Designing a nanobody against a Candidatus Falkowbacteria endonuclease

This site on an endonuclease from Candidatus Falkowbacteria poses a problem of mixed chemistry. Helix lies beside strand, and nonpolar side chains sit among charged ones. A binder has to cover the greasy surface without stranding charges or backbone polar groups away from water. The binder here is a 122-residue nanobody, with binding loops CDR1, CDR2 and CDR3.

Target sequence: MTERQNLGQRGEMLAKKYLQKNNYKIIATNYRIKRQEIDIIAKYKAKIIFVEVKTRVISVASQEENPLTARQTNNLKLAALSYCHENKISLETVQLDLIIILADTKKNLAELKHYRDIF

Starting nanobody: QVQLQESGGGLVQPGGSLTLSCAASGYTGIPFAMGWFRQAPGKENEGVAAIDLIDGSTTYADSVKGRFTISRDNAKDTVYLRMNSLKPEDTAIYYCASGGRNSLSPDDWTYWGQGTQVTVSS

Predicted starting complex, target first:
């Protein structure tokens, strides 16, 4: 496993722990539907939350936030629609979120930014 | 300002058990690891156990393997050191450490608690 793949996996673990700590119920992780993958599916109050997780290293790389590309955003929307269709979930109860994990290898810390309902 | 608070130390007979706890606060992010170190009078600070707070992997000093267990509370920023089958040579001040990585080297750690005394004696 490459260092970048290992960091991404650790970032997804952090995102899952963050959501659980904030009273989200995790339904699935790395859920495959059609030809797409949803990083985290969670339930919060009456909503189903589809979460994309991005992990970046600060100590060496740019401090810029890297939002999803238009293609990645569209693929996530299509995956969410397919999930809702297969599970008979109303689209009005769906939310798409982004979590960015910023790993600081100099301070041995990870920072997390949670952008709710941004798609 | 990161703060580490140890508790659970005390006097115990040989063969006894203690559980130390360390509560961490004041982080602006999620620390990668926490660890336990100890220093007996006249000896160097030595690593006892460390845990990676992200993947849960652990490292132990050979002198404590099979007797000590480091663990964490998933709901809190707290780590524990369960010490079983205690021996007189385990007598030391035990320190919690953070701001490092899964390592038994004191130099790899940035933040330290004040320590809690563990005394194993008849």
């Amino acid at each position: 496993m490459t260092e970048r793949q290992n960091l991404g996996q650790r970032g997804e673990m952090l995102a899952k722990k963050y959501l659980q700590k904030n009273n989200y119920k995790i339904i699935a992780t790395n859920y495959r539907i059609k030809r797409q993958e949803i990083d985290i599916i969670a339930k919060y109050k009456a909503k189903i939350i589809f979460v994309e997780v991005k992990t970046r290293v600060i100590s060496v790389a740019s401090q810029e936030e890297n939002p999803l590309t238009a293609r990645q955003t569209n693929n996530l929307k299509l995956a969410a629609l397919s999930y809702c269709h297969e599970n008979k979930i109303s689209l009005e109860t769906v939310q798409l979120d982004l979590i960015i994990i910023l790993a600081d290898t100099k301070k041995n810390l990870a920072e997390l930014k949670h952008y709710r309902d941004i798609f | 300002q990161v703060q580490l608070q140890e508790s659970g130390g005390g006097l115990v007979q040989p063969g006894g058990s203690l559980t130390l706890s360390c509560a961490a606060s004041g982080y602006t992010g999620i620390p990668f690891a926490m660890g336990w170190f100890r220093q007996a009078p006249g000896k160097e600070n030595e690593g006892v156990a460390a845990i990676d707070l992200i993947d849960g992997s652990t490292t132990y000093a050979d002198s404590v393997k099979g007797r000590f267990t480091i663990s964490r509370d998933n709901a809190k920023d707290t780590v524990y050191l369960r010490m079983n089958s205690l021996k007189p040579e385990d007598t030391a001040i035990y320190y919690c450490a953070s701001g490092g990585r899964n390592s038994l080297s004191p130099d790899d750690w940035t933040y330290w608690g004040q320590g809690t005394q563990v005394t194993v004696s008849s």

Numbering runs sequentially along each chain and follows no antibody scheme. At the start, CDR1 residues Ile30 and Phe32 form backbone hydrogen bonds with target Ala110 and Asn108, while CDR2 residues Asp52 and Asp55 form salt bridges with target Arg10. Every mutation is in the nanobody, and each trial is compared with the parent sequence, the best design up to that point. All structures and binding effects are computed, and only experiments could confirm them.

1. Q: What does Phe32Leu do in CDR1? A: Predicted binding is weaker, and the parent sequence stays. Phe32 lies against target Asn108, Leu109 and Ala110. Leucine is also nonpolar but lacks the broad ring, so it may cover this stretch less well. The variant cannot be placed reliably, which leaves its own contacts unknown.

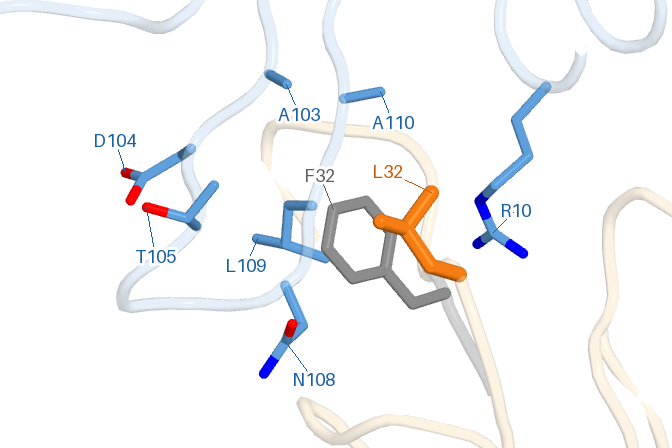
Phe32Leu near target Asn108, Leu109 and Ala110, with the old side chain gray, the new one orange and target residues blue. Each close-up shows one of several predicted models, with close polar atoms joined by dashes; the text counts only contacts that most of the models share.

2. Q: How does the CDR1 pair Ile30Phe/Phe32Leu fare? A: It is expected to reduce affinity and is dropped. In the parent sequence, Ile30 touches target Leu14 and, like Phe32, bonds to the target backbone. No dependable pose emerges for the variant. Since Phe32Leu is unfavorable alone, the result says little about Phe30.

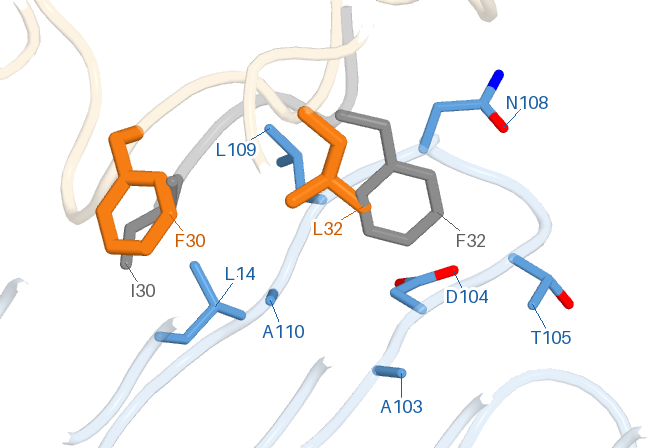
Ile30Phe/Phe32Leu overlaid on the parent pose, near target Leu14, Asn108 and Ala110.

3. Q: What follows from Phe32Leu/Leu53Val? A: Predicted binding is weaker, so neither mutation is kept. Leu53 in CDR2 only grazes target Lys17, and the variant's placement is uncertain. Shortening this peripheral side chain apparently cannot make up for removing the ring at position 32.

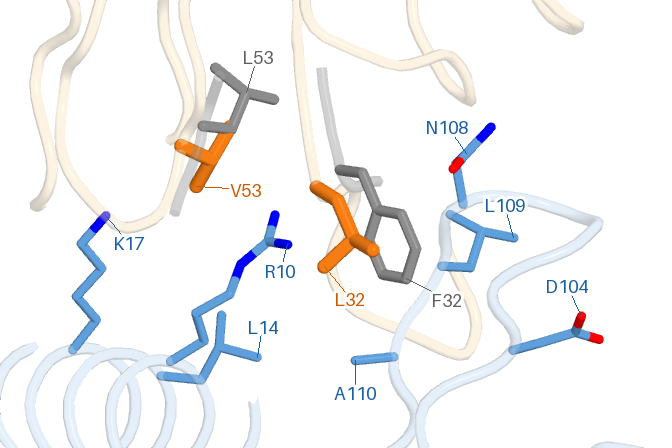
Phe32Leu/Leu53Val with target Arg10, Lys17, Asn108 and Leu109.

4. Q: What is the effect of Gly29Thr in CDR1? A: Expected affinity falls, and the parent sequence stands. Gly29 skims target Leu109, Ala110 and Glu111. Threonine adds a branched side chain and restricts the backbone, which may not suit the loop in this sequence, although there is no trustworthy pose to check.

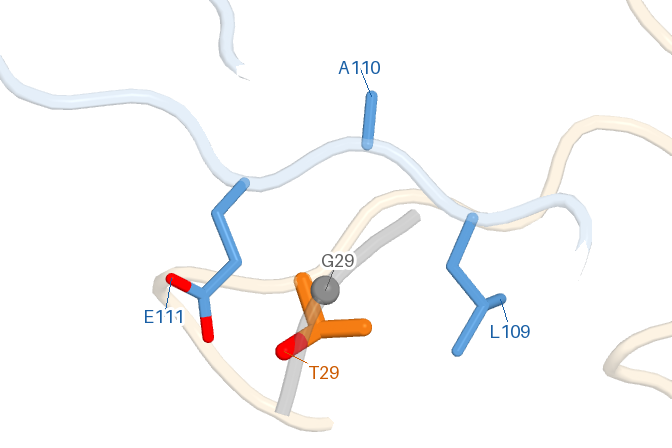
Gly29Thr beside target Leu109, Ala110 and Glu111.

5. Q: What happens with Thr28Leu/Phe32Leu? A: Predicted binding is much weaker, and both are discarded. Thr28 in CDR1 makes only glancing contact with target Leu109 and Glu111. The loss exceeds that from Phe32Leu alone, suggesting an added cost from Leu28, but the sparse old contacts and unresolved new pose do not explain it.

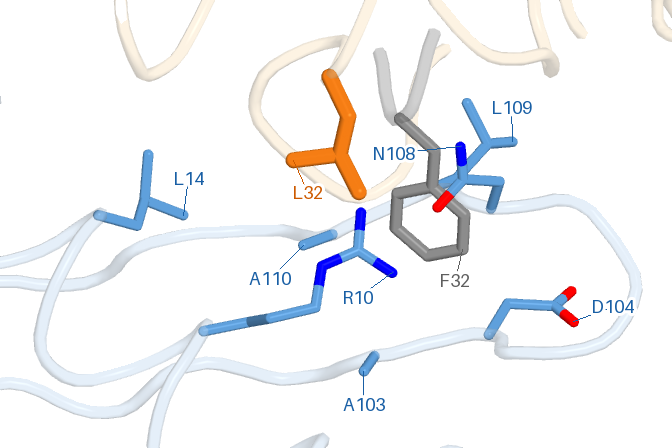
Phe32Leu with target Ala103, Asn108, Leu109 and Ala110.

6. Q: How does Gly29Phe/Leu53Arg compare? A: The pair is expected to reduce affinity sharply and is not retained. Neither original residue makes much contact, and the variant has no reliable pose. A ring at position 29 could crowd the target strand near Ala110, while Arg53 could be repelled by target Lys17; the trial cannot separate these possibilities.

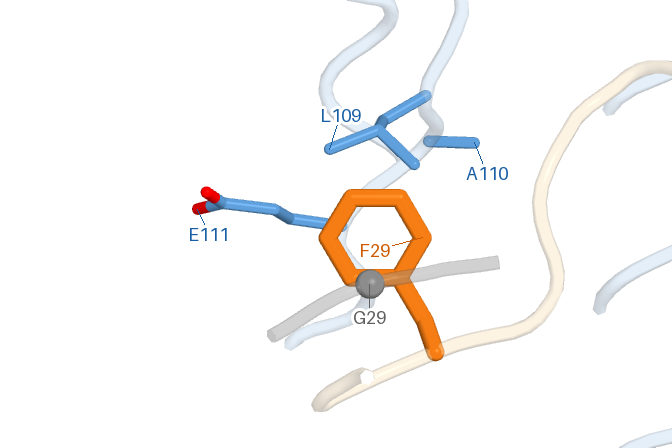
Gly29Phe overlaid on the parent pose, beside target Leu109, Ala110 and Glu111.

7. Q: What does Pro31Lys do in CDR1? A: It weakens predicted binding, so proline stays. Pro31 rests on target Leu109 and constrains the loop backbone. A flexible, charged lysine may sacrifice both the nonpolar contact and the constraint, though the model cannot say where it sits.

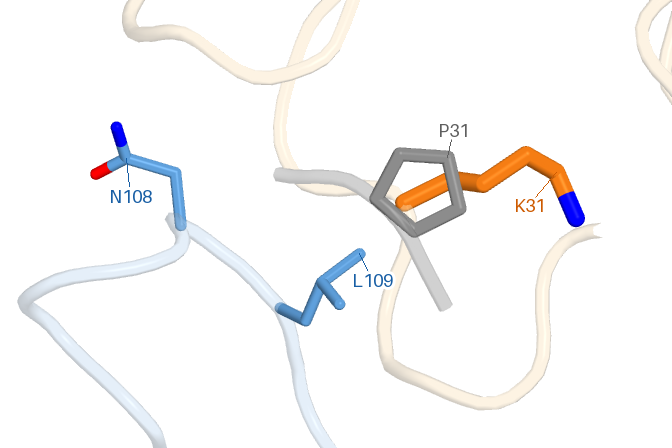
Pro31Lys overlaid on the parent pose, near target Asn108 and Leu109.

8. Q: What follows from Gly29Thr/Ile30Phe? A: Predicted binding is stronger, and this becomes the parent sequence. Where Ile30 packs only against target Leu14, Phe30 also reaches Leu7, Arg10, Ile101 and Ala110, keeping the backbone bond to Ala110. Thr29 meets target Glu111. The nanobody shifts: its Tyr27 leaves target Leu109 for Tyr18 and Lys21, its Thr28 gains target Tyr18, and its Asp52 and Ile54 lose their contacts with target Arg10. Since Gly29Thr alone is unfavorable, Phe30 makes the difference, probably by filling a largely nonpolar space between helix and strands.

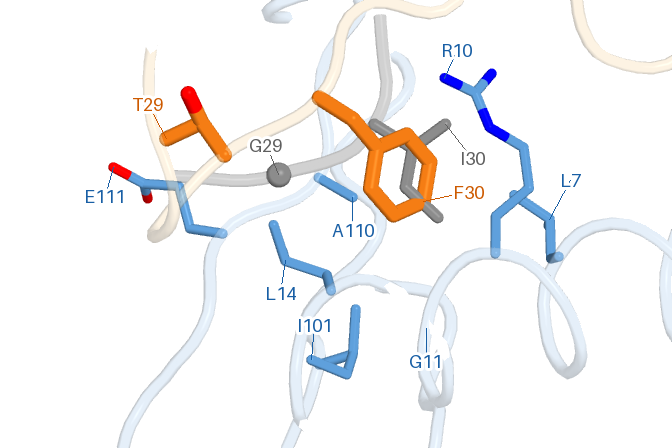
Gly29Thr/Ile30Phe, with the old binder overlaid on the new pose, near target Leu7, Leu14, Ile101 and Glu111.

9. Q: What is the effect of Phe32Leu/Gly99Ala/Pro106Arg/Asp107Ser? A: The set is expected to enhance affinity, and all four are carried forward. Leu32 keeps the backbone bond to target Asn108 but loses packing against Asp104, Thr105 and Ala110. In CDR3, Gly99 only brushes target Asn108, whereas Ala99 rests on Leu109; positions 106 and 107 make no lasting contact before or after. Nanobody Leu53 also gains target Arg10, and framework Asn74 hydrogen-bonds to target Asn6. These additions may offset the lost ring, but no single mutation can be credited.

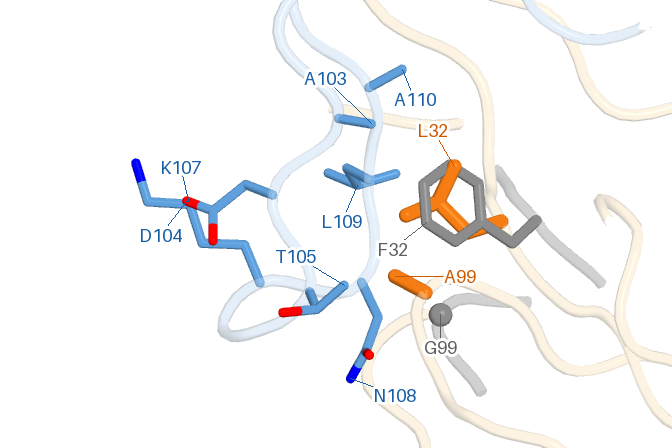
Phe32Leu and Gly99Ala with target Ala103, Asn108 and Leu109.

10. Q: How does Tyr27His/Thr29Ser/Pro31Gln/Ile54His fare? A: Predicted binding is far weaker, leaving the parent sequence in place. There, Tyr27 lies against target Lys17 and Lys21, Thr29 against target Glu111, and Ile54 against target Glu3 and Leu7, while the Pro31 backbone bonds to target Arg10. The replacements are smaller or more polar and may erode packing in both CDR1 and CDR2, but their contacts cannot be assigned.

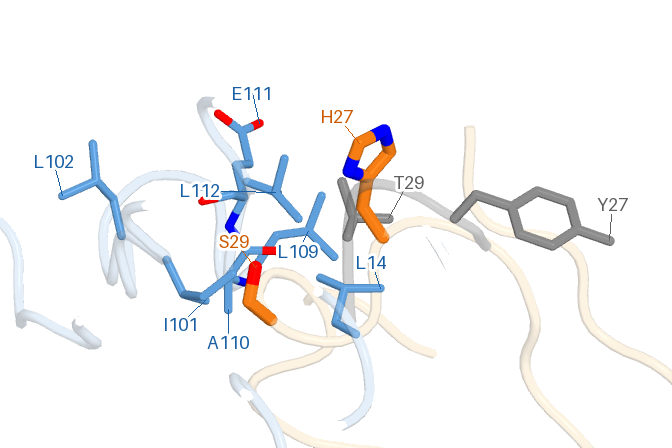
Tyr27His and Thr29Ser overlaid on the parent pose, with target Leu14, Glu111 and Leu112.

11. Q: What happens with Phe30Ile/Leu32Phe, which restores two starting residues? A: Predicted binding is stronger, and the pair is adopted. Ile30 keeps target Leu7, Arg10 and Leu14 but gives up packing against Ile101 and Ala110. Phe32 adds target Thr105 and Ala110, and both positions retain their backbone bonds. Nanobody Leu53 trades packing for a backbone hydrogen bond to target Arg10, while nanobody Thr29 and Pro31 lose their contacts. The ring at position 32 plausibly outweighs the losses.

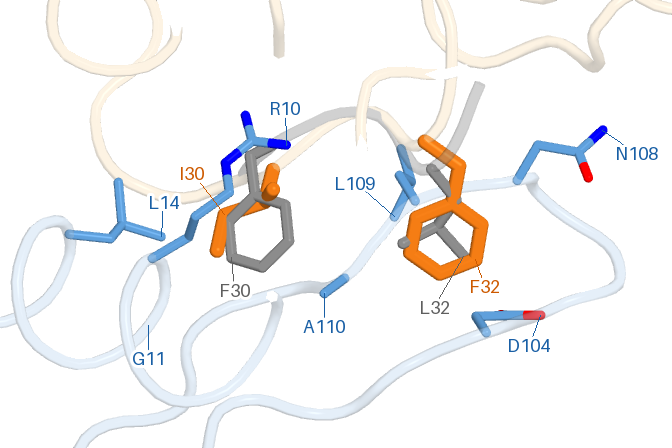
Phe30Ile/Leu32Phe with target Arg10, Leu14, Asn108 and Ala110.

12. Q: What does Ile30Phe do alone in this background? A: It is expected to enhance affinity and joins the parent sequence. Phe30 retains isoleucine's contacts and adds packing against target Gly11, Ile101 and Ala110. Having no side chain, that glycine probably leaves room on the helix for a ring. Nanobody Thr29 regains target Glu111, although Leu53 loses its bond to target Arg10 and Ile54 leaves target Glu3. This single mutation isolates the predicted advantage of phenylalanine over isoleucine here.

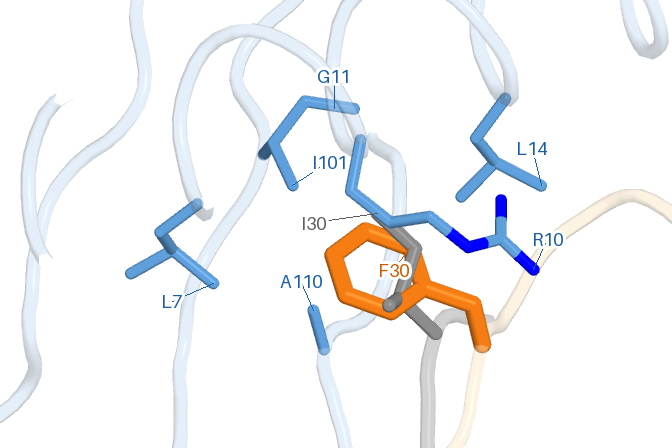
Ile30Phe among target Leu7, Arg10, Gly11, Leu14, Ile101 and Ala110.

13. Q: How does Thr29Phe/Phe30Ile/Leu53Ile/Asp108Gly compare? A: Predicted binding is weaker, and the set is dropped. The pose shifts, with Phe29 on target Leu109 instead of Glu111 and Ile30 packing only against target Leu14. Nanobody Gly26 and Tyr27 lose target Lys17, and Tyr27 also loses target Tyr18. Ile53 remains marginal, while Gly108 in CDR3 gains a backbone hydrogen bond to target Asn108. Nanobody Asp52 recovers its salt bridge to target Arg10, and Ile54 meets target Met13 and Leu14. This resembles the starting arrangement, and the gains apparently cannot repay the lost CDR1 packing.

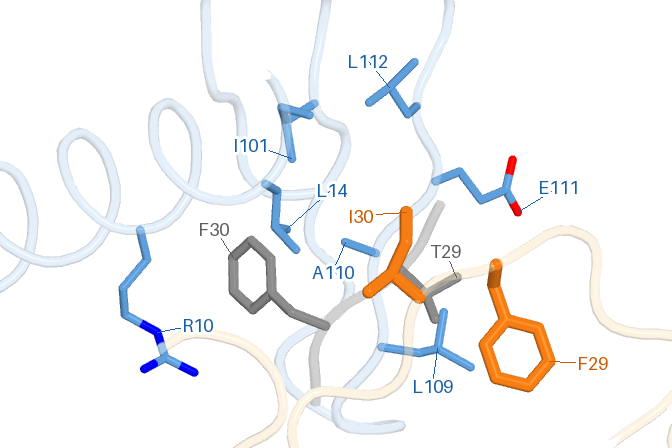
Thr29Phe and Phe30Ile with target Leu14, Ile101, Leu109 and Glu111.

14. Q: What follows from Tyr27Thr/Thr28Leu/Phe30Trp/Ala99Trp? A: Expected affinity drops steeply, so none is kept. In the parent sequence, Tyr27 covers target Lys17, Tyr18 and Lys21, while Thr28 touches target Tyr18 and pairs with the backbone of target Leu112. Thr27 would offer less surface, and tryptophan might overfill the space around Phe30 or crowd the target near Asn108 from position 99. Without a credible pose, the cause stays open.

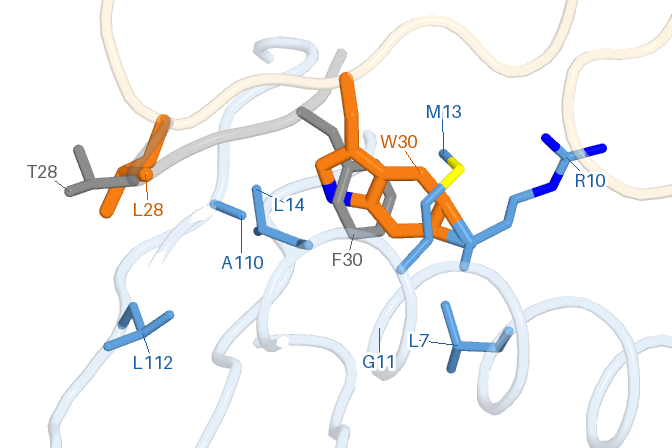
Thr28Leu and Phe30Trp with target Leu7, Gly11, Leu14 and Leu112.

15. Q: What is the effect of Thr28Asp/Thr29Ser/Gly100Gln/Tyr111Arg? A: Predicted binding is much weaker, and the parent sequence stands. The two threonines contact target Tyr18, Glu111 and Leu112, whereas CDR3 residues Gly100 and Tyr111 only skim target Asn108 and Leu109. Asp28 might bring negative charge too near target Glu111, and Ser29 lacks threonine's methyl group. Both explanations are tentative because the variant's position is unresolved.

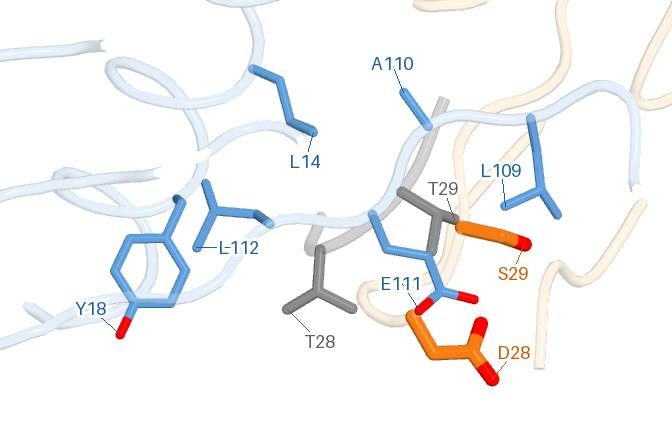
Thr28Asp and Thr29Ser overlaid on the parent pose, near target Tyr18, Glu111 and Leu112.

16. Q: How does Tyr27Trp/Asp55Glu/Ala99Leu/Gly100Asp fare? A: It is expected to reduce affinity greatly and is set aside. Of the four original residues, only Tyr27 makes substantial contact, along the target helix. Tryptophan may fit there poorly, or larger residues at 99 and 100 may disturb CDR3 near target Asn108. No dependable structure distinguishes these ideas.

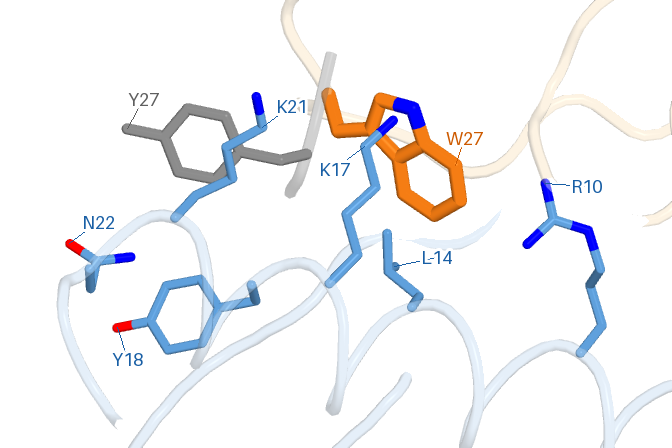
Tyr27Trp overlaid on the parent pose, near target Lys17, Tyr18 and Lys21.

17. Q: What happens with Thr28Leu/Ile54Ser? A: Predicted binding is far weaker, and neither is retained. Ile54 lies against target Asn6, Leu7 and Arg10, a patch that small, polar serine would probably cover poorly. Leu28 lacks threonine's beta branch, which may support backbone pairing with target Leu112. The variant cannot be positioned with confidence, and either mutation could be responsible.

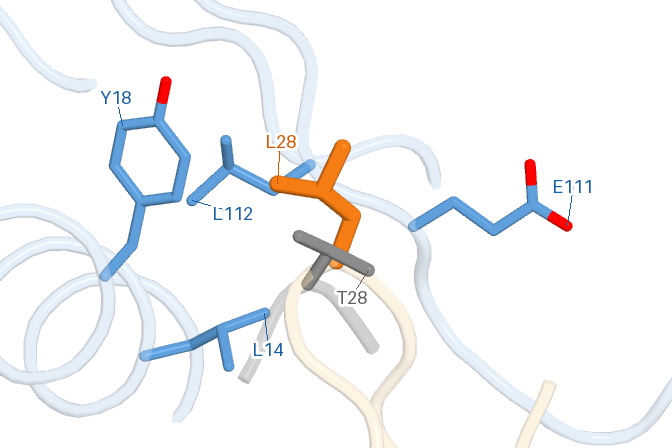
Thr28Leu overlaid on the parent pose, beside target Tyr18, Glu111 and Leu112.

18. Q: What does Thr29Pro/Phe32Leu/Ala99Leu/Gly100Asp do? A: A large loss of affinity is predicted, so the parent sequence is unchanged. Thr29 touches target Glu111 and sits between nanobody residues that pair with the target backbone, an arrangement proline could distort. Leu32 removes the ring spanning target Ala103 to Thr105 and Asn108 to Ala110, and the CDR3 mutations add bulk nearby. With no reliable pose, their shares are unknown.

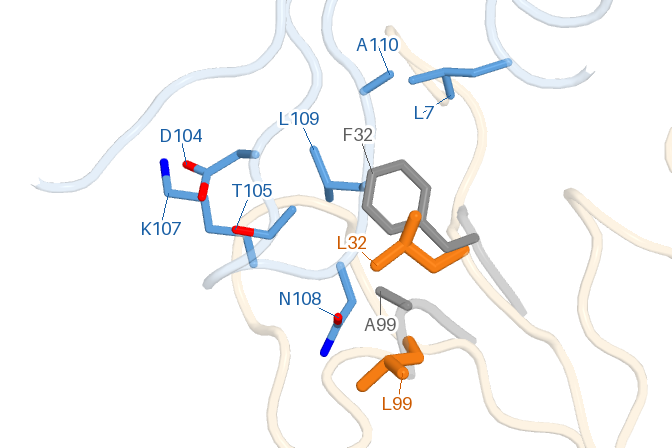
Phe32Leu and Ala99Leu overlaid on the parent pose, near target Thr105, Asn108 and Leu109.

The best design comes from trial 12 and carries Gly29Thr/Ile30Phe/Gly99Ala/Pro106Arg/Asp107Ser. Its predicted binding is far stronger than that of the starting nanobody, with moderate confidence in the modelled interface.

Final nanobody: QVQLQESGGGLVQPGGSLTLSCAASGYTTFPFAMGWFRQAPGKENEGVAAIDLIDGSTTYADSVKGRFTISRDNAKDTVYLRMNSLKPEDTAIYYCASAGRNSLSRSDWTYWGQGTQVTVSS

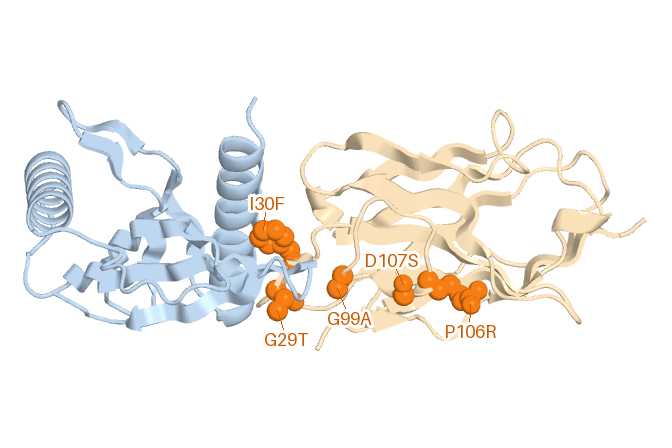
The whole final complex, with the target pale blue, the binder pale orange and side chains that differ from the start as orange spheres.

The predictions favor a binder whose CDR1 pairs with the target backbone, joining nanobody positions 28, 30 and 32 to target Leu112, Ala110 and Asn108. They prefer phenylalanine to isoleucine at 30, between helix and strands, and to leucine at 32, over the target loop. Nanobody Tyr27 supplies an aromatic face for the helix, Thr28 and Thr29 supply compact packing, and Ile54 offers nonpolar surface near target Leu7. In the framework, Asn74 touches target Arg10 and Met13, and acidic Asp77 pairs with target Arg10 and Lys17. The three CDR3 mutations are favored as a group, with their separate roles unresolved.

The predictions argue against trading CDR1 packing for a CDR2 salt bridge. They also disfavor replacing nanobody Pro31, along with combinations that replace Tyr27, Thr28 or Ile54, put phenylalanine or proline at 29, or add bulky residues at 99 and 100. Most of these warnings come from grouped mutations with uncertain poses, and context matters: Gly29Thr weakens predicted binding alone, yet belongs to the best design.